Researcher: The target is a metallophosphoesterase from Absicoccus: MTRILVISDIESPALWNATSFRQMHPIDLILSCGDLHASYLEYLVTMFSRPLYYVHGNHDLGKEPEGCICLDDDIIQTHGLRIAGLGGAFGLYEQAWLFDEKEMEKRIKKLRRKIRKQKGIDIFVSHAPCMGYGDLEDMMHQGFACFNDFLDQYHPAYMFYGHCHLEYGSFERVRHHPSGTTLINGYGYTIVEI

The starting nanobody is: QVQLQESGGGLVQPGGSLRLSCAASGFTFSDYALSWVRQAPGEGREWVSSIYPYRGYTWYADSVKGRFTIARDNVKNTLYLLMDSLKSDDTAVYYCAKGSGVNDVSGLRYWGQGTQVTVSS

Modelled complex:
């Protein structure tokens, strides 16, 4: 079994005491869904002494985190898992990590070639949600329709995402997609056993 | 404050057509996704269709795909549901709703009063 620490969007006080956290929760790897400061990711990769893979959120315009591995537009194998990543959020402004549907479709097209070489995917990591599954009604938090098609094509066991902040009593952290994929919002942190 | 008011329901024969309207106020209409949901007697709420703000992306439940068309008029702040080829199974109270989650009624926070659609021979 692989224990994954999934993080996104907001720093969690529980993780600031990583020694105590590690004793209660043995972690094999860390997956970040974006919009976390580079210094926070650098702290976590150092204190947990475990691999940390990340995608960019729409606010991640600064320094890249040292010691962490970017998953954007790529697929990797670790712990017997094939993990692919597509960061960024929906947006119409020209910024590094804002994309419209057509731009995201182009990124998926390129990623499909890499997925074929790996003969499939087990986990999809994004910043933005699927359209209709964990997004919000405002344009800034609109999900991607092309992510639904991607899940229907590849059927990963899990998709981890962020962007849409879980408020007290507002959103379900875990959702089930028609593709059979389990969707998990990584806001703050959550631990997933696979 | 968000207000949604449906109209256009009525009694129709099978195979008939109706257009539902939803007048919206209290928010910047063009910036938000909106949905139609229906509830048949004794049933739970069933998501019917949603329309997103930019480029008018539309989504439909399988039960209505090809027969219903969702549309919006951002000048009049009005959401529409054009219903064709109506069946008895379409009999329900139809609601206009605003909130998160296409195809997911649990995230819809604002609802209209509803308009009755009855399809009977």
């Amino acid at each position: 079994m692989t224990r994954i620490l999934v993080i996104s969007d907001i720093e969690s006080p529980a993780l600031w005491n990583a020694t105590s956290f590690r004793q209660m929760h043995p972690i094999d790897l860390i997956l970040s869904c974006g919009d976390l400061h580079a210094s926070y990711l650098e702290y976590l990769v150092t204190m947990f002494s475990r691999p940390l893979y990340y995608v960019h959120g729409n606010h991640d315009l600064g320094k890249e985190p040292e010691g962490c591995i970017c998953l954007d537009d790529d697929i990797i194998q670790t712990h017997g898992l094939r993990i692919a990543g597509l960061g960024g959020a929906f947006g119409l402004y020209e910024q590094a990590w804002l994309f419209d549907e057509k731009e995201m479709e182009k990124r998926i097209k390129k990623l499909r070639r890499k997925i074929r070489k790996q003969k499939g995917i087990d986990i999809f990591v994004s910043h933005a949600p699927c359209m209709g599954y964990g997004d919000l009604e405002d344009m800034m938090h609109q999900g991607f329709a092309c992510f639904n098609d991607f899940l229907d094509q590849y059927h990963p066991a899990y998709m981890f995402y962020g962007h849409c902040h879980l408020e007290y009593g507002s959103f379900e952290r875990v959702r089930h997609h028609p593709s059979g994929t389990t969707l998990i919002n990584g806001y703050g942190y959550t631990i997933v056993e696979i | 404050q968000v207000q949604l008011q449906e109209s256009g329901g009525g009694l129709v024969q099978p195979g008939g057509s109706l257009r539902l309207s939803c007048a919206a106020s209290g928010f910047t209409f063009s910036d938000y996704a909106l949905s139609w949901v229906r509830q048949a007697p004794g049933e739970g709420r069933e998501w019917v269709s949603s329309i997103y703000p930019y480029r008018g992306y539309t989504w439909y439940a399988d039960s209505v795909k090809g027969r219903f068309t969702i549309a919006r008029d951002n000048v009049k702040n009005t959401l529409y549901l054009l219903m064709d080829s109506l069946k008895s199974d379409d009999t329900a109270v139809y609601y206009c709703a605003k909130g998160s989650g296409v195809n997911d009624v649990s995230g819809l926070r604002y609802w209209g009063q509803g308009t009755q659609v009855t399809v009977s021979s």

Modeller: All structures and binding outcomes here are computer predictions, not measurements.

Researcher: Numbering sequentially along each chain, does the binder edit Ser100 to Asn, in CDR3, improve binding?

Modeller: No, predicted binding declines. Ser100 rests against the target's Leu136 and Phe171. The larger amide may fit poorly there, but the variant has no reliable pose to show it. The starting sequence remains the working design.

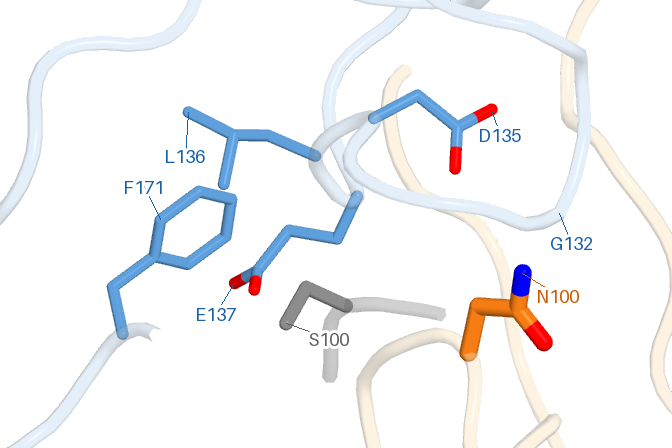
Ser100 to Asn near target Leu136 and Phe171, with the old side chain gray, the new one orange and target residues blue. These views use one predicted model apiece and draw its polar contacts as dashes; the text goes by what most predictions agree on, which may be fewer bonds.

Researcher: Do Gly99 to Lys, Val102 to His and Asn103 to Ile, all in CDR3, make a weaker binder?

Modeller: Yes, it is predicted to be weaker. Gly99 grazes target Glu137, Val102 meets target Gly132, and Asn103 hydrogen-bonds to target Tyr133. Isoleucine's side chain cannot make that bond, though any of the edits could be responsible.

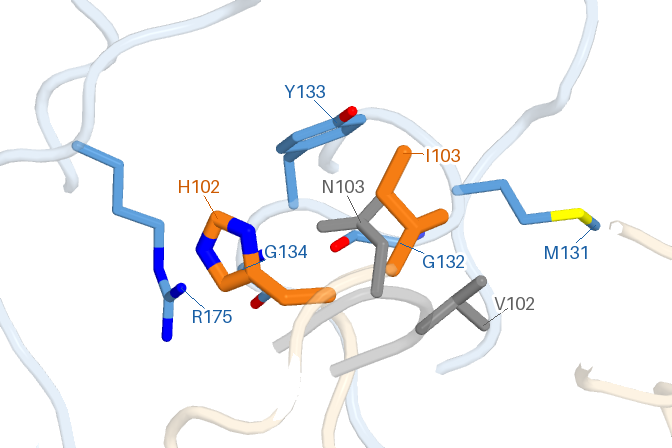
Overlay of Val102 to His and Asn103 to Ile near target Gly132 and Tyr133.

Researcher: Do Lys98 to Asn and Gly99 to Arg improve or worsen binding?

Modeller: They worsen predicted binding. Lys98 in CDR3 forms a salt bridge with target Glu137. Asparagine removes that positive charge, and an arginine next door apparently cannot make up for it.

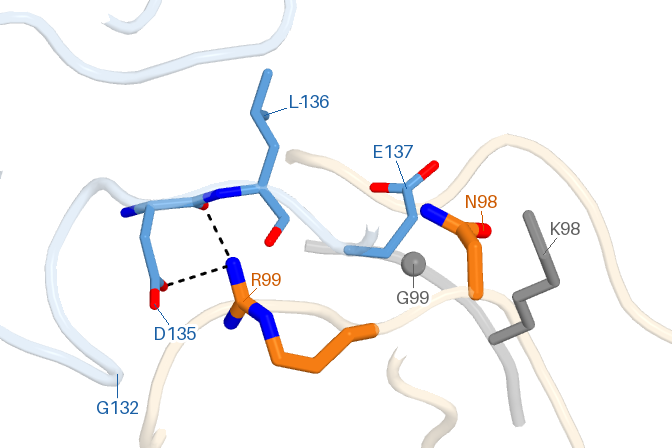
Lys98 to Asn and Gly99 to Arg near target Asp135 and Glu137.

Researcher: With Pro53 to Met in CDR2 and Ser100 to Tyr, would binding stay the same?

Modeller: No, it is expected to fall sharply. Pro53 lies against target Met139, and Ser100 against target Leu136 and Phe171. Both replacements are larger, so crowding is plausible, but the variant cannot be placed with confidence.

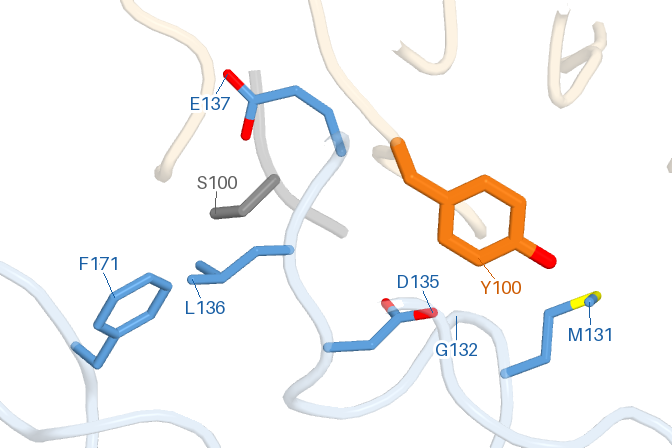
Overlay of Ser100 to Tyr near target Leu136 and Phe171.

Researcher: Is binding improved by Tyr52 to Asn in CDR2 with Gly99 to Leu?

Modeller: No, modelled binding declines greatly. Tyr52 sits against the target's Met131, Asp135 and Gln142, hydrogen-bonding to Asp135 and the Gly132 backbone. Asparagine is probably too short to span these, and leucine may add a cost near target Glu137.

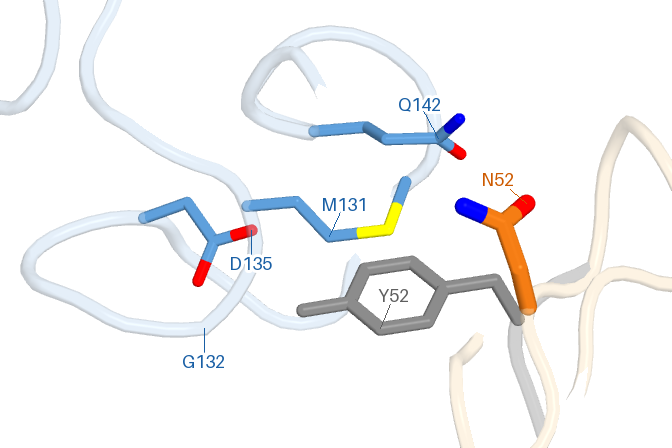
Overlay of Tyr52 to Asn near target Met131, Asp135 and Gln142.

Researcher: Do Ala33 to Tyr, Tyr57 to Val and Arg109 to Tyr, one in each CDR, weaken the binder?

Modeller: Yes, it is predicted to be much weaker. Ala33 lies against target Glu137, their backbones hydrogen-bonded, and a ring may not fit there. Valine offers less surface than Tyr57 to target Glu101 and Met131, while Arg109 has no stable contact to lose. The effects cannot be separated.

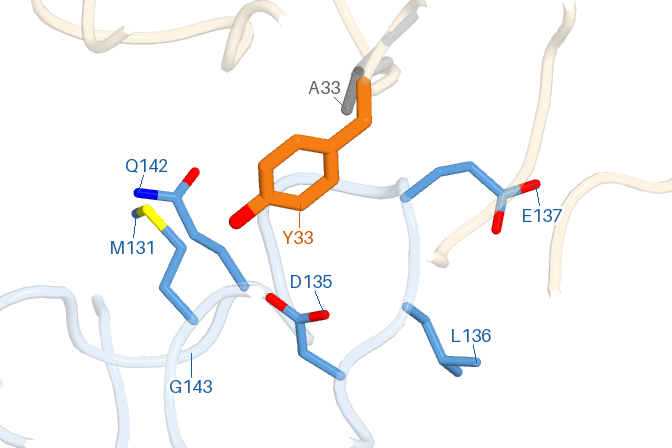
Overlay of Ala33 to Tyr near target Glu137.

Researcher: Is binding better or worse with Tyr32 to His, Tyr54 to Arg and Ser100 to Asp?

Modeller: Far worse, as computed. Tyr32 in CDR1 covers target Glu137 and Asp138, and Tyr54 in CDR2 covers target Phe90 and Leu92. The variant shrinks the first ring and puts charges at 54 and 100, both beside hydrophobic target residues, a likely mismatch.

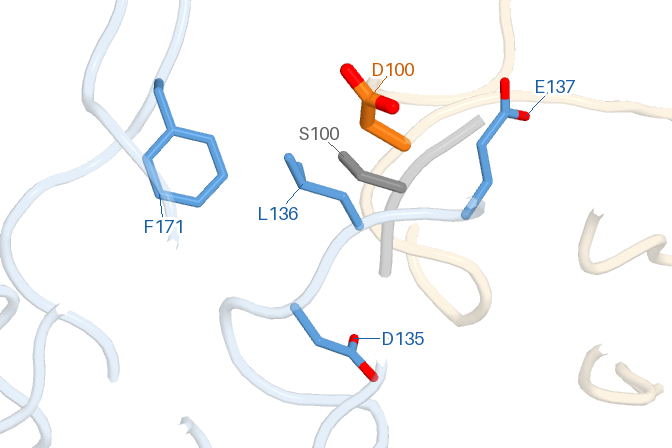
Ser100 to Asp near target Leu136, Glu137 and Phe171.

Researcher: If Gly101 to Tyr and Asp104 to Glu in CDR3 were the only differences, would binding be unchanged?

Modeller: No, predicted binding increases greatly, and this becomes the working design. Gly101 only brushes target Asp135, whereas Tyr101 lies against the target's Gly134, Leu136, Leu166 and Arg175. Glu104 keeps the salt bridge to that arginine.

Binder Gly99 and Ser100 gain backbone hydrogen bonds to target Glu137, and Val102 gains one to target Asp135. In exchange, Ser100 leaves target Leu136, Val102 leaves target Gly132, and Asn103 loses its bond to target Tyr133. The ring may help seat the loop, though the two edits share the credit here.

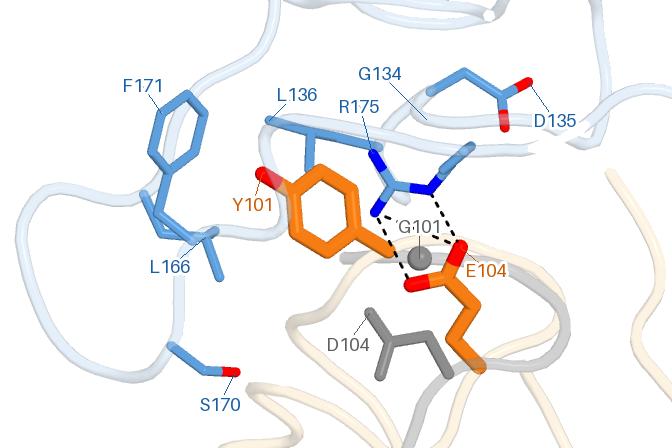
Overlay of Gly101 to Tyr and Asp104 to Glu near target Leu136, Leu166 and Arg175.

Researcher: Do Gly99 to Tyr and Glu104 to Tyr improve on that?

Modeller: No, predicted binding drops steeply. Tyr104 cannot form the salt bridge with target Arg175, and a ring at 99 may disturb the backbone bond to target Glu137. Without a dependable pose, the cause stays uncertain.

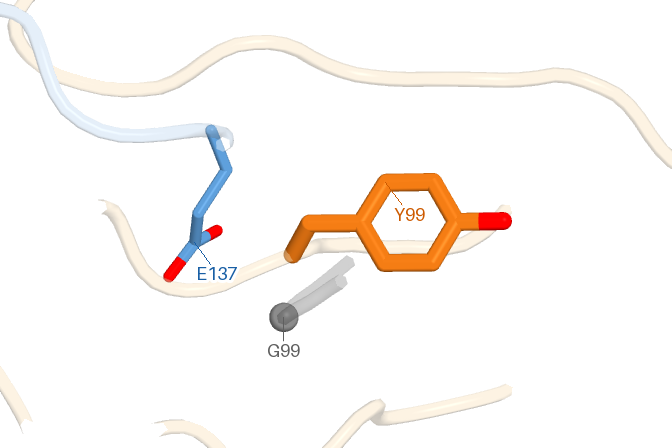
Overlay of Gly99 to Tyr near target Glu137.

Researcher: Does Ser100 to Asn weaken the current working design?

Modeller: It is predicted to be stronger, in fact, and the edit is kept. Asn100 retains the backbone bond to target Glu137 and adds contact with target Leu166. The same edit hurts the starting design, so its value probably depends on how the neighbouring loop sits.

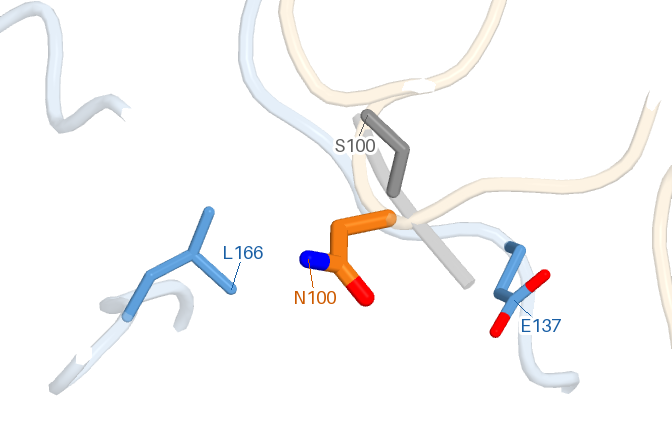
Ser100 to Asn near target Glu137 and Leu166.

Researcher: Do Ser30 to Glu and Asp31 to Leu in CDR1, with Gly107 to Ser in CDR3, help or hurt?

Modeller: Neither; the prediction looks neutral, and they are not kept. Position 30 still skims target Met139, and 31 bonds to it through the backbone, which leucine also supplies. Ser107 grazes target Leu166, Tyr57 reaches target Ala145, and Asn103 bonds to the target's Gly132 backbone, without net benefit.

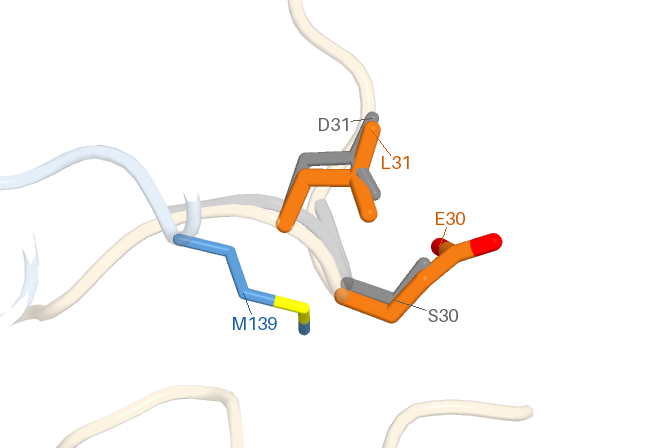
Ser30 to Glu and Asp31 to Leu near target Met139.

Researcher: Would binding stay the same with Asp31 to Leu, Arg55 to Gly and Gly107 to Ser?

Modeller: No, modelled binding increases, and all three are carried forward. Leu31 keeps its backbone bond, and neither 55 nor 107 steadily touches the target, before or after. The same Tyr57 and Asn103 contacts appear, plus a backbone hydrogen bond between binder Tyr54 and target Gln142. Glycine may let CDR2 adjust, but this variant also lacks the previous one's Glu30, so Gly55 is not isolated.

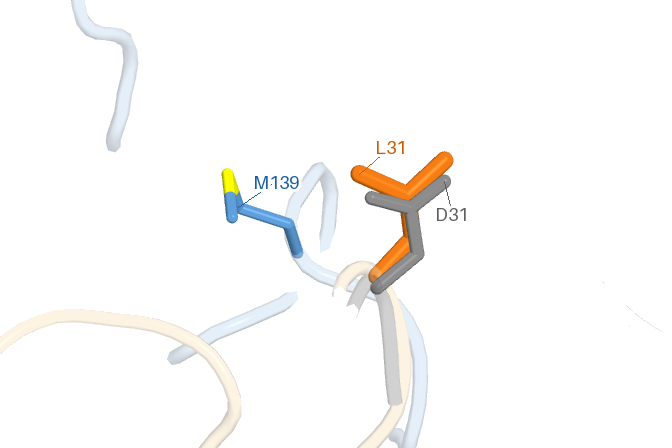
Asp31 to Leu near target Met139.

Researcher: Does Tyr101 to Ser improve binding?

Modeller: No, predicted binding declines greatly. Serine merely brushes target Asp135, giving up the ring's contacts with target Gly134, Leu136, Leu166 and Arg175. Asn100 also loses target Leu166, and Val102 loses its hold on target Asp135 and Leu136. This single edit suggests that the ring anchors its neighbours too.

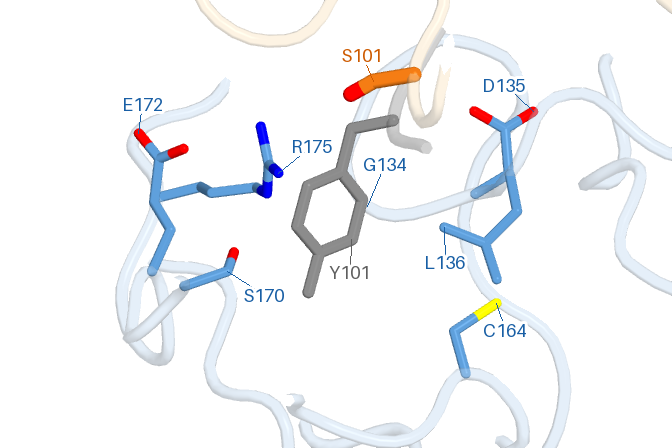
Tyr101 to Ser near target Gly134, Asp135, Leu136 and Arg175.

Researcher: Does Tyr52 to Ile make a weaker binder?

Modeller: Yes, far weaker in the prediction, with no trustworthy pose. Isoleucine has no hydroxyl for target Asp135 and Gly132, and no flat ring to lay against target Met131. Hydrophobic bulk alone appears insufficient.

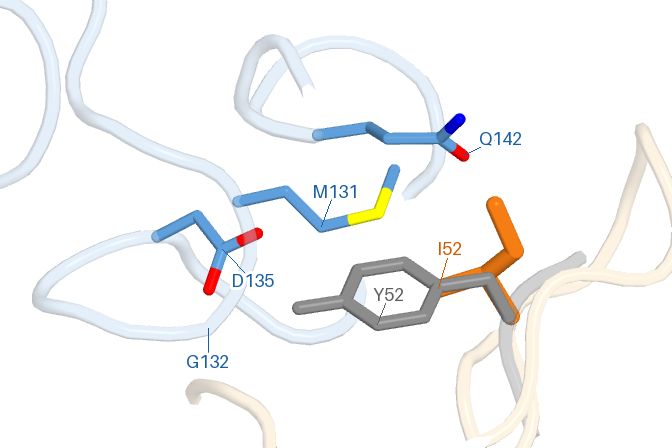
Overlay of Tyr52 to Ile near target Met131, Gly132 and Asp135.

Researcher: Do Tyr57 to Thr and Gly99 to Tyr improve or worsen binding?

Modeller: They greatly worsen computed binding. Thr57 keeps target Met131 but loses target Glu101 and Ala145, and Tyr99 loses the backbone bond to target Glu137. Binder Tyr54, Asn100 and Val102 also shed contacts. A new bond from Tyr101 to the target's His165 backbone evidently does not compensate.

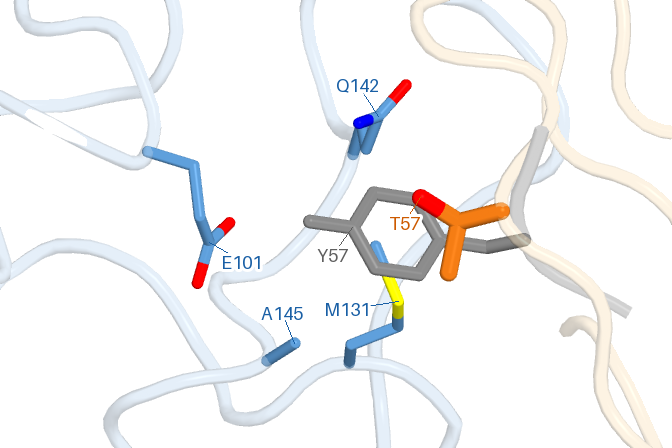
Tyr57 to Thr near target Glu101, Met131 and Ala145.

Researcher: With only Leu31 to Tyr and Tyr57 to Phe, would binding remain the same?

Modeller: Yes, it is expected to stay about level, so the working design stands. Tyr31 keeps the backbone bond to target Met139, and Phe57 still covers target Glu101, Met131 and Ala145, although Asn103 loses its bond to target Gly132. At 57, the ring seems to matter more than the hydroxyl.

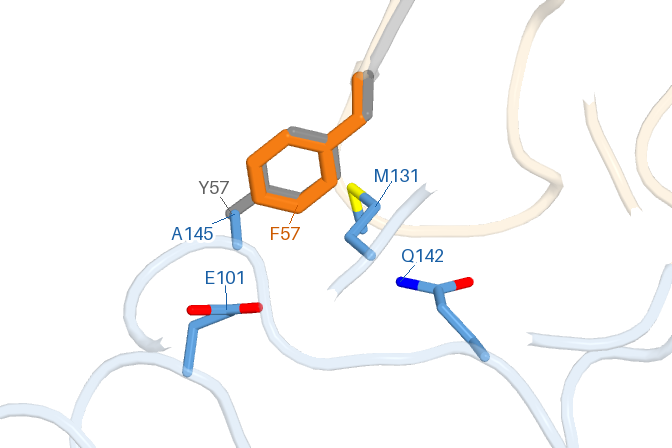
Tyr57 to Phe near target Glu101, Met131 and Ala145.

Researcher: Is binding improved by Pro53 to Val and Asn100 to Val?

Modeller: No, predicted binding falls sharply. Val100 preserves asparagine's contacts with target Glu137 and Leu166. Val53 only grazes target Glu137, Met139 and Gln142, where proline rests on that methionine. This loosening may contribute, but the contacts do not fully explain so large a loss.

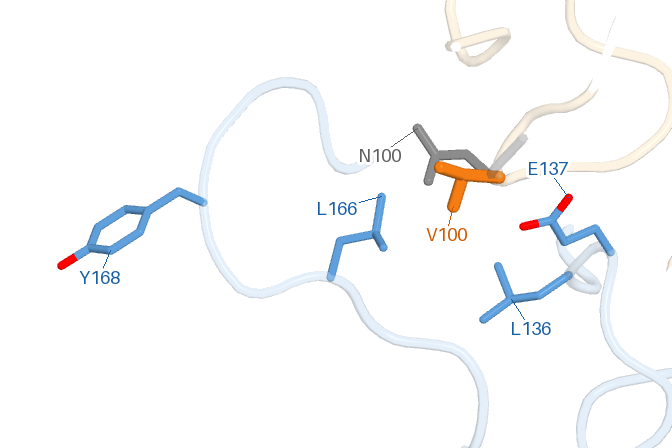
Asn100 to Val near target Glu137 and Leu166.

Researcher: Which design is best overall?

Modeller: The working design, carrying Asp31 to Leu, Arg55 to Gly, Ser100 to Asn, Gly101 to Tyr, Asp104 to Glu and Gly107 to Ser. It is predicted to bind far better than the start, with a confidently modelled interface.

Its sequence is: QVQLQESGGGLVQPGGSLRLSCAASGFTFSLYALSWVRQAPGEGREWVSSIYPYGGYTWYADSVKGRFTIARDNVKNTLYLLMDSLKSDDTAVYYCAKGNYVNEVSSLRYWGQGTQVTVSS

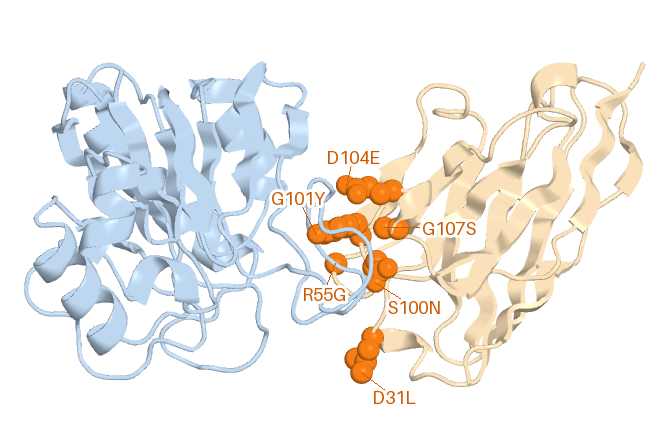
The final complex, with the target pale blue, the binder pale orange and side chains that differ from the start as orange spheres.

Researcher: What does this target want from a binder?

Modeller: The predictions most clearly favor two binder tyrosines: Tyr52, bonding to target Gly132 and Asp135, and Tyr101, covering target Leu136, Leu166 and Arg175. They favor Asn100 once Tyr101 and Glu104 are present.

Combined edits suggest, less firmly, keeping rings at binder positions 32, 54 and 57, proline at 53, a positive Lys98 for target Glu137, and an acid at 104 for target Arg175. Backbone hydrogen bonds run along the target's Asp135 to Met139 loop. Among the binder residues making them, position 31 accepts varied side chains, while Ala33 and Gly99 seem best left small. The predictions argue against adding bulk at those two, trimming the anchoring rings, breaking the salt bridges, or placing charges against the target's hydrophobic patches.